# Notebook: a 64-residue minibinder against biotin–protein ligase

Target, the biotin–[biotin carboxyl-carrier protein] ligase of a Gammaproteobacterium (possibly one domain of it): MFIDYKIKNNIKCMGINIFSKNYVSSTNDYLNYSYIRDQAPIIVLSNNQRNPRGRRGKKWVNFQGSSLGFSLCLKFDKSLDQYFALSHLVGISIIEACRSLGNQKLTIKWPNDIMQGDKKVCGILIENLIDTKNSFYSMIGFGFNISIPDNLINFIDGCPANLNIEKNNVNLLVGTTSSVLLKNISLFEKSSFKYFQNKWNEYMYAKNKNVILLRGDKKITGKLLGINHKGELQIQTNEKIINISDINYSMRLLE

Starting minibinder: SEEELYKDLEKAFRLPDGGFRIPVPKAKEIVKRYDPNISEEEFMEVIYKAVFLFTTIVLNELNQ

A model of the two together, with the target as the first chain:
């Protein structure tokens, strides 16, 4: 049974907005204007992004529709720490949307990479903007690799691949992902995180494998266990279980 | 019919620039013409399906 999206009566526009833009710098950057964000919830679609963005300032590759990128802007009448699990919900929602469209082999690489085997097929960029002490905007960018040519894909950092999806289902990704995410957010507001913790751990990339987490000179090596009840990544070292909340670590498998 | 409902929603909420704006109270008025006793849960499923259909339309038009 699906739980309804919570409709906020104090939003100037009580509804869902779908913006069609032929040309933008990036769909997340389009949402930087407050008069646009005040119309949340918003889905921003564009056929052309001049400077599509990934995490840590990296550029998302798009060659004339080889990628599908869009943004969802949501306003929450809660503090940011009450939505600690938002990135986990986004990852779960992408997995579930893709499963409904015929791909049941995707996993989530902590914190925000969607994997097909050992290759990245989707990236997630979440940018939060505090509005008040008890409210914030979340600008959620999605980037799917669809038809990047083989001669270009091999030169892109991070071992990318194209999402295995029927061509006729590609245009369904936006609506399906957005709808699943909105339902999961509504469910999270009404129930415990435990359900989502279990689903994230079910979909997790490299579960029970030895990994290395890197951030600058910092290095953590151990067995990947999952996420805990606070959404923190759990690594079993030789001595103890470490809980990690810092999403700036990058993860690599140890062979 | 369900097909007629989503055509009515499309016509009512389509914007001149090719996007959509779905005010929930107005969407509820339209849906209740087809199902006066619709539950809140069933109504939100209609809204989710409308979002799905409308984003598909927008993306198809952008890719032309």
């Amino acid at each position: 049974m699906f739980i309804d999206y919570k409709i906020k009566n104090n939003i100037k526009c009580m509804g869902i907005n779908i913006f069609s833009k032929n040309y933008v710098s990036s769909t997340n950057d389009y949402l930087n204007y407050s008069y646009i964000r005040d119309q949340a919830p918003i889905i921003v679609l564009s056929n052309n992004q001049r400077n599509p963005r990934g995490r840590r300032g990296k550029k998302w590759v798009n060659f004339q529709g080889s990628s599908l990128g869009f943004s969802l802007c949501l306003k929450f009448d809660k503090s940011l720490d009450q939505y600690f699990a938002l990135s986990h919900l986004v990852g779960i929602s992408i997995i579930e949307a893709c499963r409904s469209l015929g791909n049941q082999k995707l996993t989530i690489k902590w914190p925000n990479d969607i994997m097909q085997g050992d290759k990245k097929v989707c990236g997630i960029l979440i940018e939060n903007l505090i509005d008040t002490k008890n409210s914030f905007y979340s600008m959620i960018g999605f980037g799917f690799n669809i038809s990047i040519p083989d001669n270009l894909i091999n030169f892109i950092d991070g071992c990318p691949a194209n999402l295995n999806i029927e061509k006729n289902n590609v245009n369904l990704l936006v609506g399906t992902t957005s709808s699943v995410l909105l339902k999961n957010i509504s469910l999270f507001e009404k129930s415990s995180f435990k359900y989502f913790q279990n689903k994230w751990n079910e979909y997790m990339y490299a579960k029970n494998k030895n990994v290395i987490l890197l951030r600058g000179d910092k290095k953590i090596t151990g067995k990947l266990l999952g996420i805990n009840h606070k959404g923190e990544l759990q690594i079993q070292t030789n001595e103890k279980i470490i809980n990690i909340s810092d999403i700036n670590y990058s993860m690599r498998l140890l062979e | 019919s369900e097909e007629e409902l989503y055509k009515d929603l499309e016509k009512a909420f389509r914007l001149p620039d090719g996007g959509f704006r779905i005010p929930v109270p107005k969407a509820k008025e339209i849906v209740k013409r087809y199902d006066p006793n619709i539950s809140e849960e069933e109504f939100m499923e209609v809204i989710y399906k409308a979002v799905f259909l409308f984003t598909t339309i927008v993306l198809n038009e952008l890719n032309q």

This enzyme attaches biotin to its carrier protein. Each chain is numbered from its own first residue. Everything below was computed, not measured: the structures are models, and the outcomes are in silico predictions of binding that rest on a model's interface score.

The target site combined two strand segments, I16 to K21 and I43 to S46, with a helical face running from N171 to S186. Nonpolar side chains (I18, I43, L45, L172, V174, L182) lay beside polar and charged ones (N17, N171, T176, K183). In the starting model, the binder's F20 and I22 paired backbone to backbone with the target's I18 and I16, while the binder's long third helix crossed the rest of the site. There E45 formed a salt bridge with the target's K183, and L62 reached L45 and N47.

Each step below changed the incumbent, the best design so far. The starting design was the first incumbent.

## Step 1: E40->K, E45->H, T56->I

This triple substitution was predicted to impair binding, so the starting design remained the incumbent. In that design, the binder's E45 made a salt bridge with the target's K183, T56 packed against L172, and E40 had no steady partner. The variant's modelled placement was too uncertain for its new contacts to be read. Losing the negative charge opposite K183 may have contributed, but the three changes were not separated.

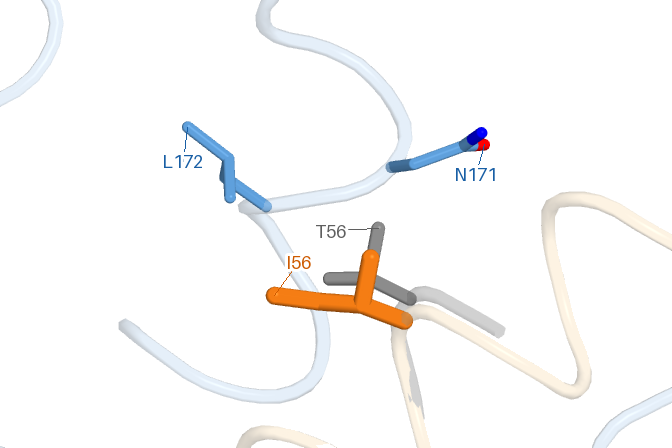
Close-up of T56->I near the target's N171 and L172, with the old side chain gray, the new one orange and the target's residues blue. Throughout, dashed lines are the polar contacts of just the one model drawn; some don't hold up in repeat predictions, and the text doesn't count them.

## Step 2: T55->V

This single substitution was predicted to boost binding by a large margin, and V55 was carried forward. The binder's T55 had touched the target's I18, I43, L45 and V174, and its side chain had hydrogen-bonded to the backbone of G175. V55 gave up that bond but still packed against I43, L45, V174 and G175. A fully nonpolar side chain probably suits this greasy pocket better than one carrying a hydroxyl.

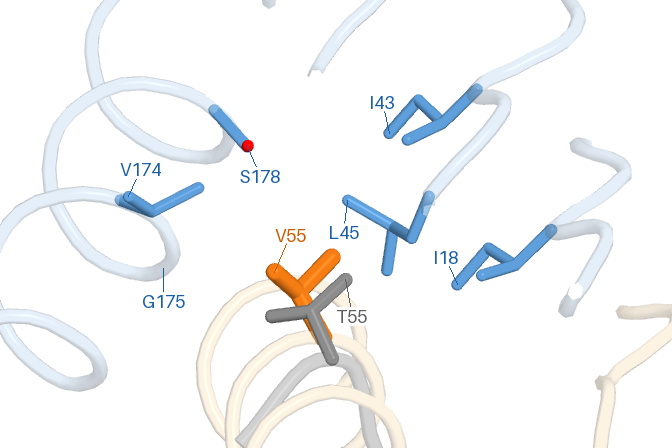
Close-up of T55->V among the target's I18, I43, L45, V174, G175 and S178.

## Step 3: R21->Y

By the score, this substitution was level with the incumbent, which stayed in place with R21. The binder's R21 sat on the edge strand and hydrogen-bonded to the target's N17. Y21 lost that bond but lay against G15, I16 and N17, while M44 elsewhere on the binder let go of K12. The broader packing of the aromatic ring may have roughly repaid the lost hydrogen bond.

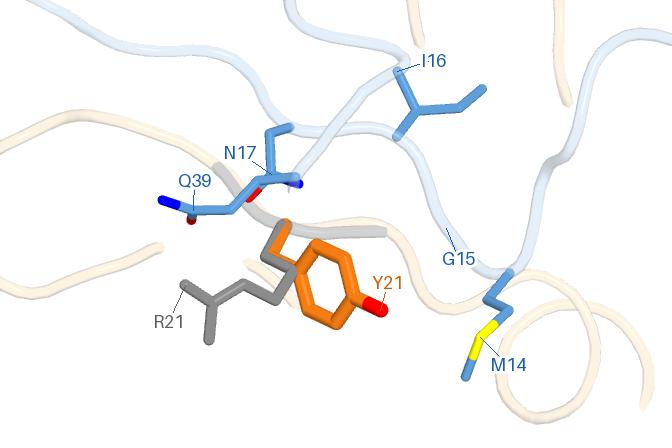
Close-up of R21->Y beside the target's M14, G15, I16, N17 and Q39.

## Step 4: G19->V, L62->W

The pair was predicted to bind far more weakly, and neither change was kept. In the incumbent, the binder's G19 only brushed the target's I18 and S20. L62, near the end of the third helix, packed against N22, L45, S46 and N47, and its backbone hydrogen-bonded to N47. The variant had no reliable modelled placement. Tryptophan may be too large for the space leucine filled, though G19->V could equally have done the harm.

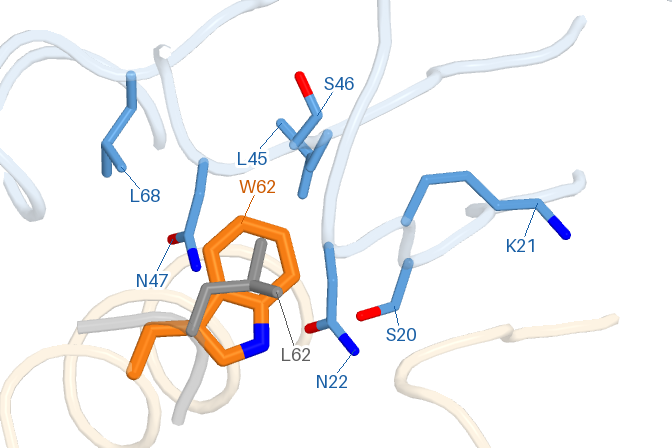
Close-up of L62->W laid onto the earlier design's pose, near the target's S20, K21, N22, L45, S46, N47 and L68.

## Step 5: F52->K, N63->Q

Together these substitutions were predicted to improve binding, and both K52 and Q63 entered the incumbent. The binder's F52 had rested on the target's L172, G175 and T176, and K52 covered the same three residues. Q63 kept the hydrogen bond that N63 had made to N171. A long, charged chain may suit the partly polar surface around T176 better than a phenyl ring, but the gain belongs to the pair.

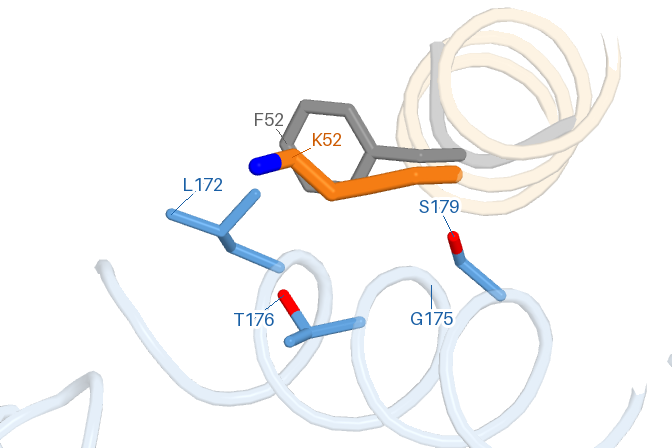
Close-up of F52->K over the target's L172, G175, T176 and S179.

## Step 6: P23->R, K52->Y, L59->A

This trio was inferior by the score, and the incumbent kept P23, K52 and L59. The binder's Y52 touched the same target residues as K52: L172, G175 and T176. A59 held on to N171 but lost the contacts that L59 had made with L45 and V174. R23 found no steady partner. The smaller alanine probably left part of the nonpolar surface uncovered, although its share of the loss is unknown.

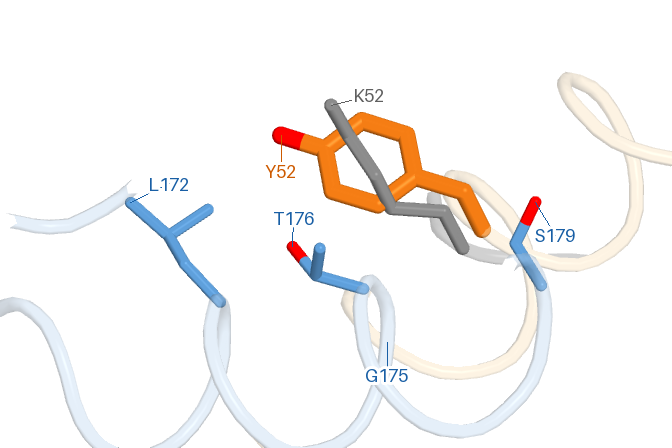
Close-up of K52->Y in the triple variant, with the target's L172, G175, T176 and S179.

## Step 7: K52->Y

Alone, this substitution was predicted to diminish binding severely, and K52 stayed. The binder's tyrosine again lay on the target's L172, G175 and T176, so its direct contacts do not explain the drop. Elsewhere, the binder's E45 no longer packed against K183, F54 left I18, and T56 left L172. One possible reading is that the bulky ring fits poorly here and unsettles its neighbors.

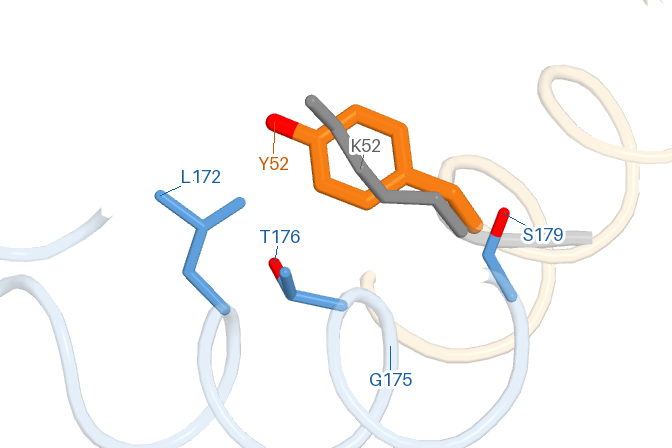
Close-up of K52->Y as a single change, with the target's L172, G175, T176 and S179.

## Step 8: P23->I, V55->L, Q63->E

The incumbent survived this triple, which was predicted to bind far more weakly. The binder's L55 kept every contact of V55 and added the target's I18, so a count of neighbors would not have foretold the result. E63, however, lost the hydrogen bond to N171 and merely grazed N47. I23 touched M14 and G15 as lightly as P23 had. The lost bond at 63 may have mattered, but the blame cannot be divided.

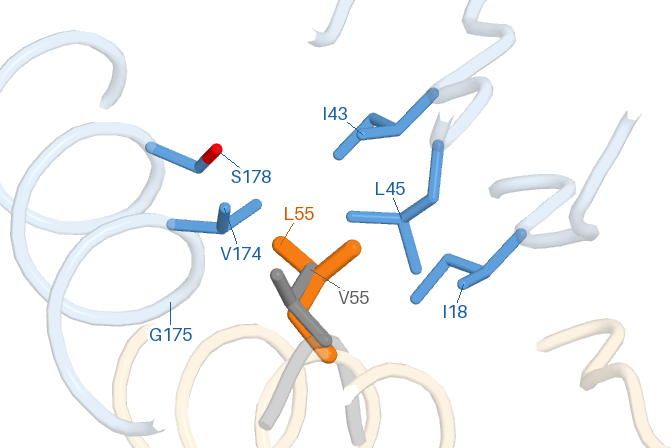
Close-up of V55->L among the target's I18, I43, L45, V174, G175 and S178.

## Step 9: E40->F, Y48->S, Q63->Y

These three substitutions were predicted to impair binding badly, and none was retained. In the incumbent, the binder's Y48 packed against the target's L182 and K183, and its backbone hydrogen-bonded to S179. Q63 bonded to N171, while E40 hardly met the target. The variant's placement was too doubtful to read. Serine is much smaller than tyrosine and would be expected to cover less of L182, a plausible but unisolated cause.

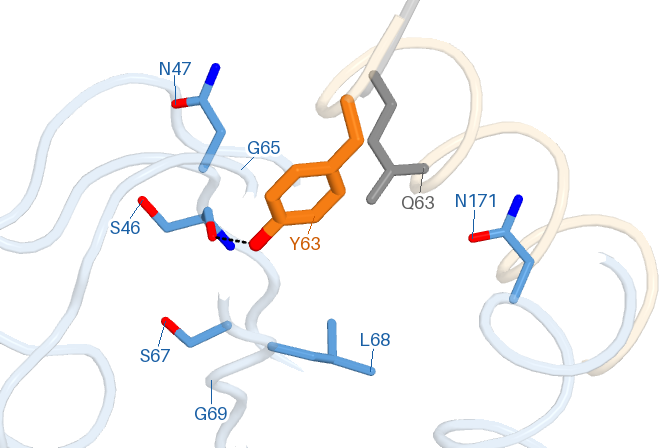
Close-up of Q63->Y near the target's S46, N47, G65, S67, L68, G69 and N171.

## Step 10: G19->Q, E40->N, K49->D

This set made no clear difference to predicted binding, and the incumbent was left unchanged. The binder's Q19 packed against the target's F19, and its side chain hydrogen-bonded to the backbone of S20, where G19 had made only slight contact. N40 had no steady partner, and D49 stayed at the fringe near S179, as K49 had. The new contacts at 19 brought no visible gain; they may be too exposed to count for much.

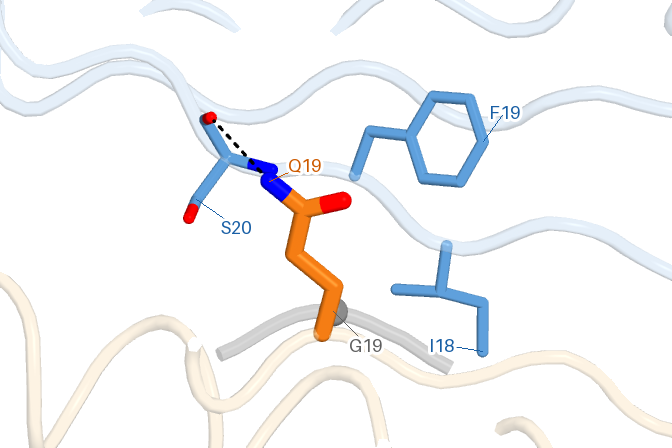
Close-up of G19->Q beside the target's I18, F19 and S20.

## Step 11: R21->E, V24->P

The double substitution was far inferior by the score, so R21 and V24 remained. The binder's R21 had packed against the target's M14 and N17 and hydrogen-bonded to N17; V24 had only a light contact with G15. No trustworthy placement emerged for the variant. Proline stiffens the backbone and lacks its NH, which may have disturbed this segment, but the effect of E21 was not separated from it.

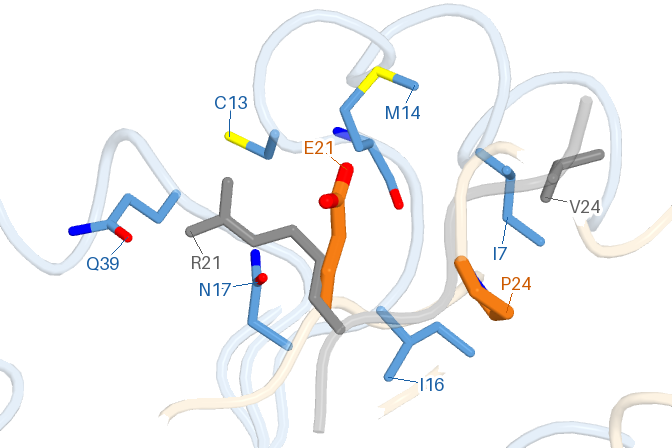
Close-up of R21->E and V24->P laid onto the earlier design's pose, near the target's I7, C13, M14, I16, N17 and Q39.

## Step 12: E45->R

This lone substitution was predicted to bind much more weakly, and E45 stayed. The binder's E45 had both packed against the target's K183 and formed a salt bridge with it. R45 had no steady contact at all. Two positive side chains repel each other, which probably explains much of the loss. Nearby, the binder's V51 also left L182 and T56 left L172, despite new contacts from V51 to I16 and V55 to I18.

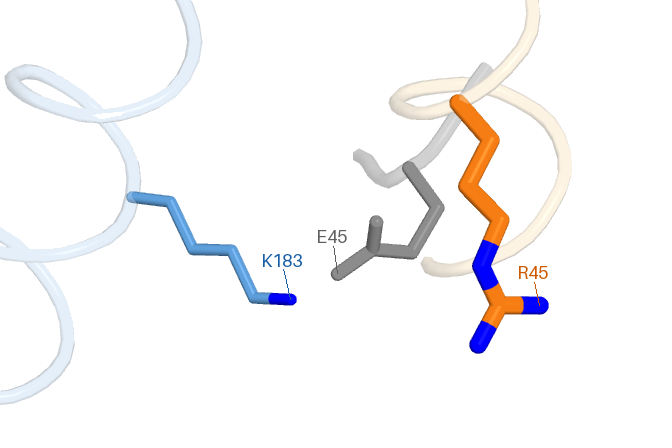
Close-up of E45->R facing the target's K183.

## Step 13: I22->V, P25->V

Predicted binding held steady with this pair, and the incumbent kept I22 and P25. The binder's V22 preserved the backbone-to-backbone hydrogen bond with the target's I16 and also packed against that residue. Position 25 had no steady target contact before or after. Valine is only slightly smaller than isoleucine and just as nonpolar, which fits the unchanged result.

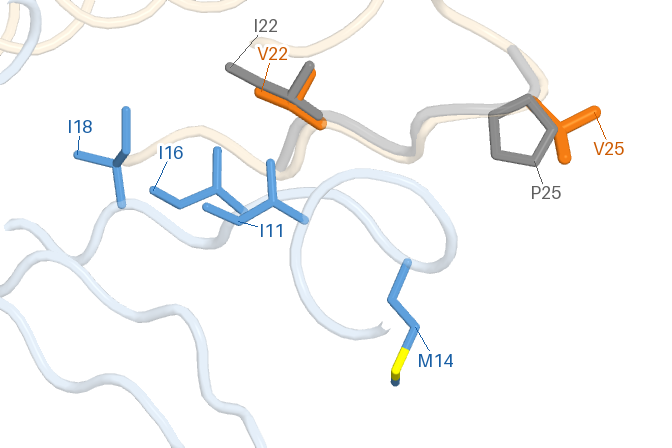
Close-up of I22->V and P25->V near the target's I11, M14, I16 and I18.

## Step 14: D17->S, I22->Y, L62->F

Binding was predicted to weaken greatly with this trio, and all three original residues stayed. The binder's Y22 packed against the target's I16 but lost the backbone hydrogen bond that I22 had made there. F62 still reached L45 and S46, picked up S20 and N47, and gave up N22. S17 stayed on the margin by S20. The larger tyrosine may have disturbed the strand pairing, though F62 could share the blame.

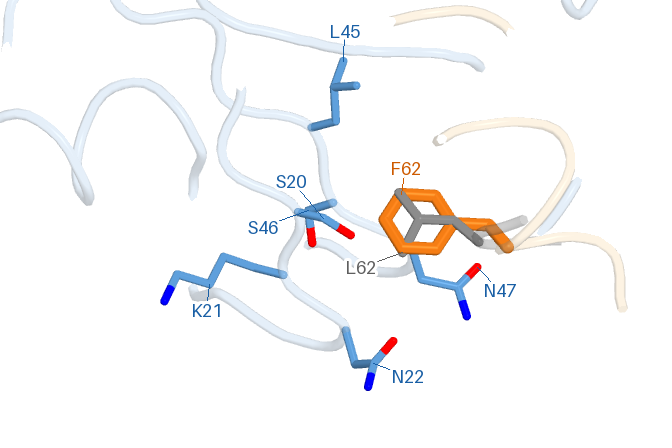
Close-up of L62->F among the target's S20, K21, N22, L45, S46 and N47.

## Step 15: R21->H, P23->M, K52->E

This combination was superior by the score, and H21, M23 and E52 all joined the incumbent. The binder's H21 kept both the hydrogen bond and the packing with the target's N17, but not R21's contact with M14. M23 had no steady contact. E52 covered L172, G175 and T176, as K52 had, and added a hydrogen bond to T176. That extra polar contact may have helped, but the three changes were not tested apart.

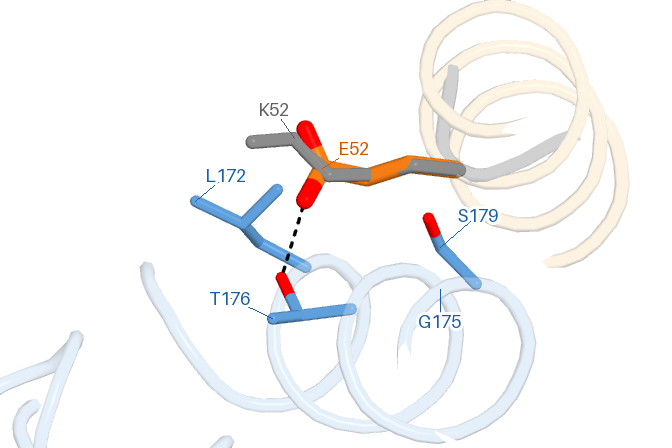
Close-up of K52->E with the target's L172, G175, T176 and S179.

## Step 16: E52->Y

On its own, this substitution was predicted to reduce binding sharply, and E52 was kept. The binder's Y52 still lay on the target's L172, G175 and T176 but lost the hydrogen bond to T176. V51 also shifted, leaving S178 and touching I16. As in step 7, similar packing did not rescue tyrosine; an aromatic ring seems poorly suited to this spot.

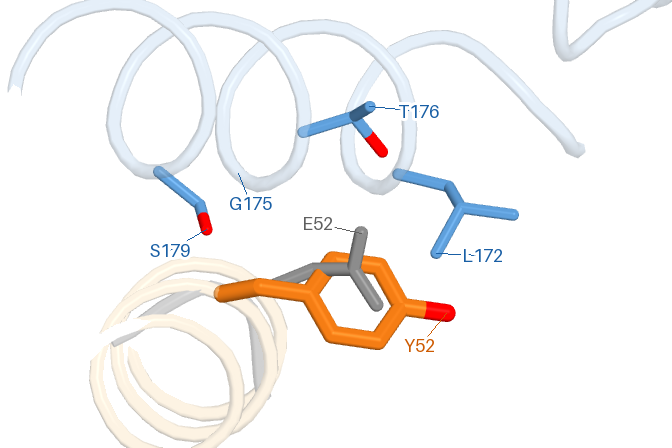
Close-up of E52->Y with the target's L172, G175, T176 and S179.

## Final design

The best design was the incumbent from step 15, predicted to bind far more tightly than the starting one. It carried R21->H, P23->M, F52->E, T55->V and N63->Q: SEEELYKDLEKAFRLPDGGFHIMVPKAKEIVKRYDPNISEEEFMEVIYKAVELFVTIVLNELQQ

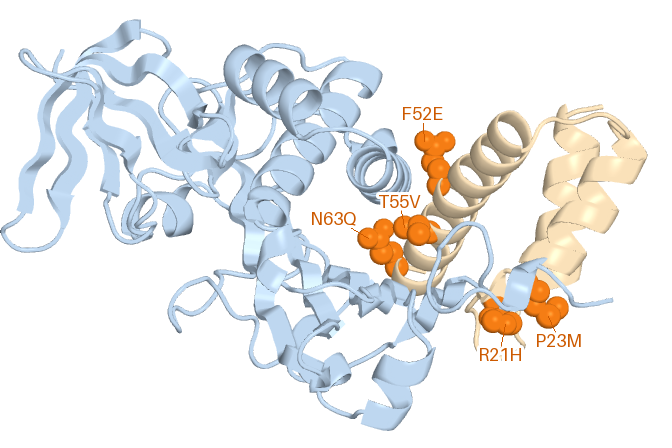
The whole final complex, with the target pale blue, the binder pale orange and the side chains that differ from the start shown as orange spheres.

## What this target wants from a binder

The predictions favor a nonpolar side chain at binder position 55, against the target's I43, L45 and V174. Valine was clearly preferred to threonine there; leucine failed only in company, so its own effect is open.

Position 45 wants a negative charge facing K183. Arginine alone was strongly disfavored, and histidine appeared in a losing group.

At position 52, beside L172, G175 and T176, the predictions favor a charged, flexible side chain. Lysine and glutamate each arrived in an improving group, while tyrosine alone was far worse than either. Contact with these residues is therefore not enough; aromatic rings are best avoided here.

Other positions call for more caution, because their substitutions were tested in groups. Leucine at 62 and 59 and tyrosine at 48 cover nonpolar parts of the site, and their replacements appeared only in losing sets. Glutamine at 63 keeps a hydrogen bond to N171, whereas glutamate and tyrosine there also came with losses.

On the edge strand, position 22 should keep its backbone pairing with I16. Isoleucine served well and valine appeared tolerated, but tyrosine came with a lost bond and a poor result. Position 21 was more forgiving: arginine and tyrosine scored alike, and histidine joined an improving group. Glutamate at 21 and proline at 24 failed together, so both remain suspect.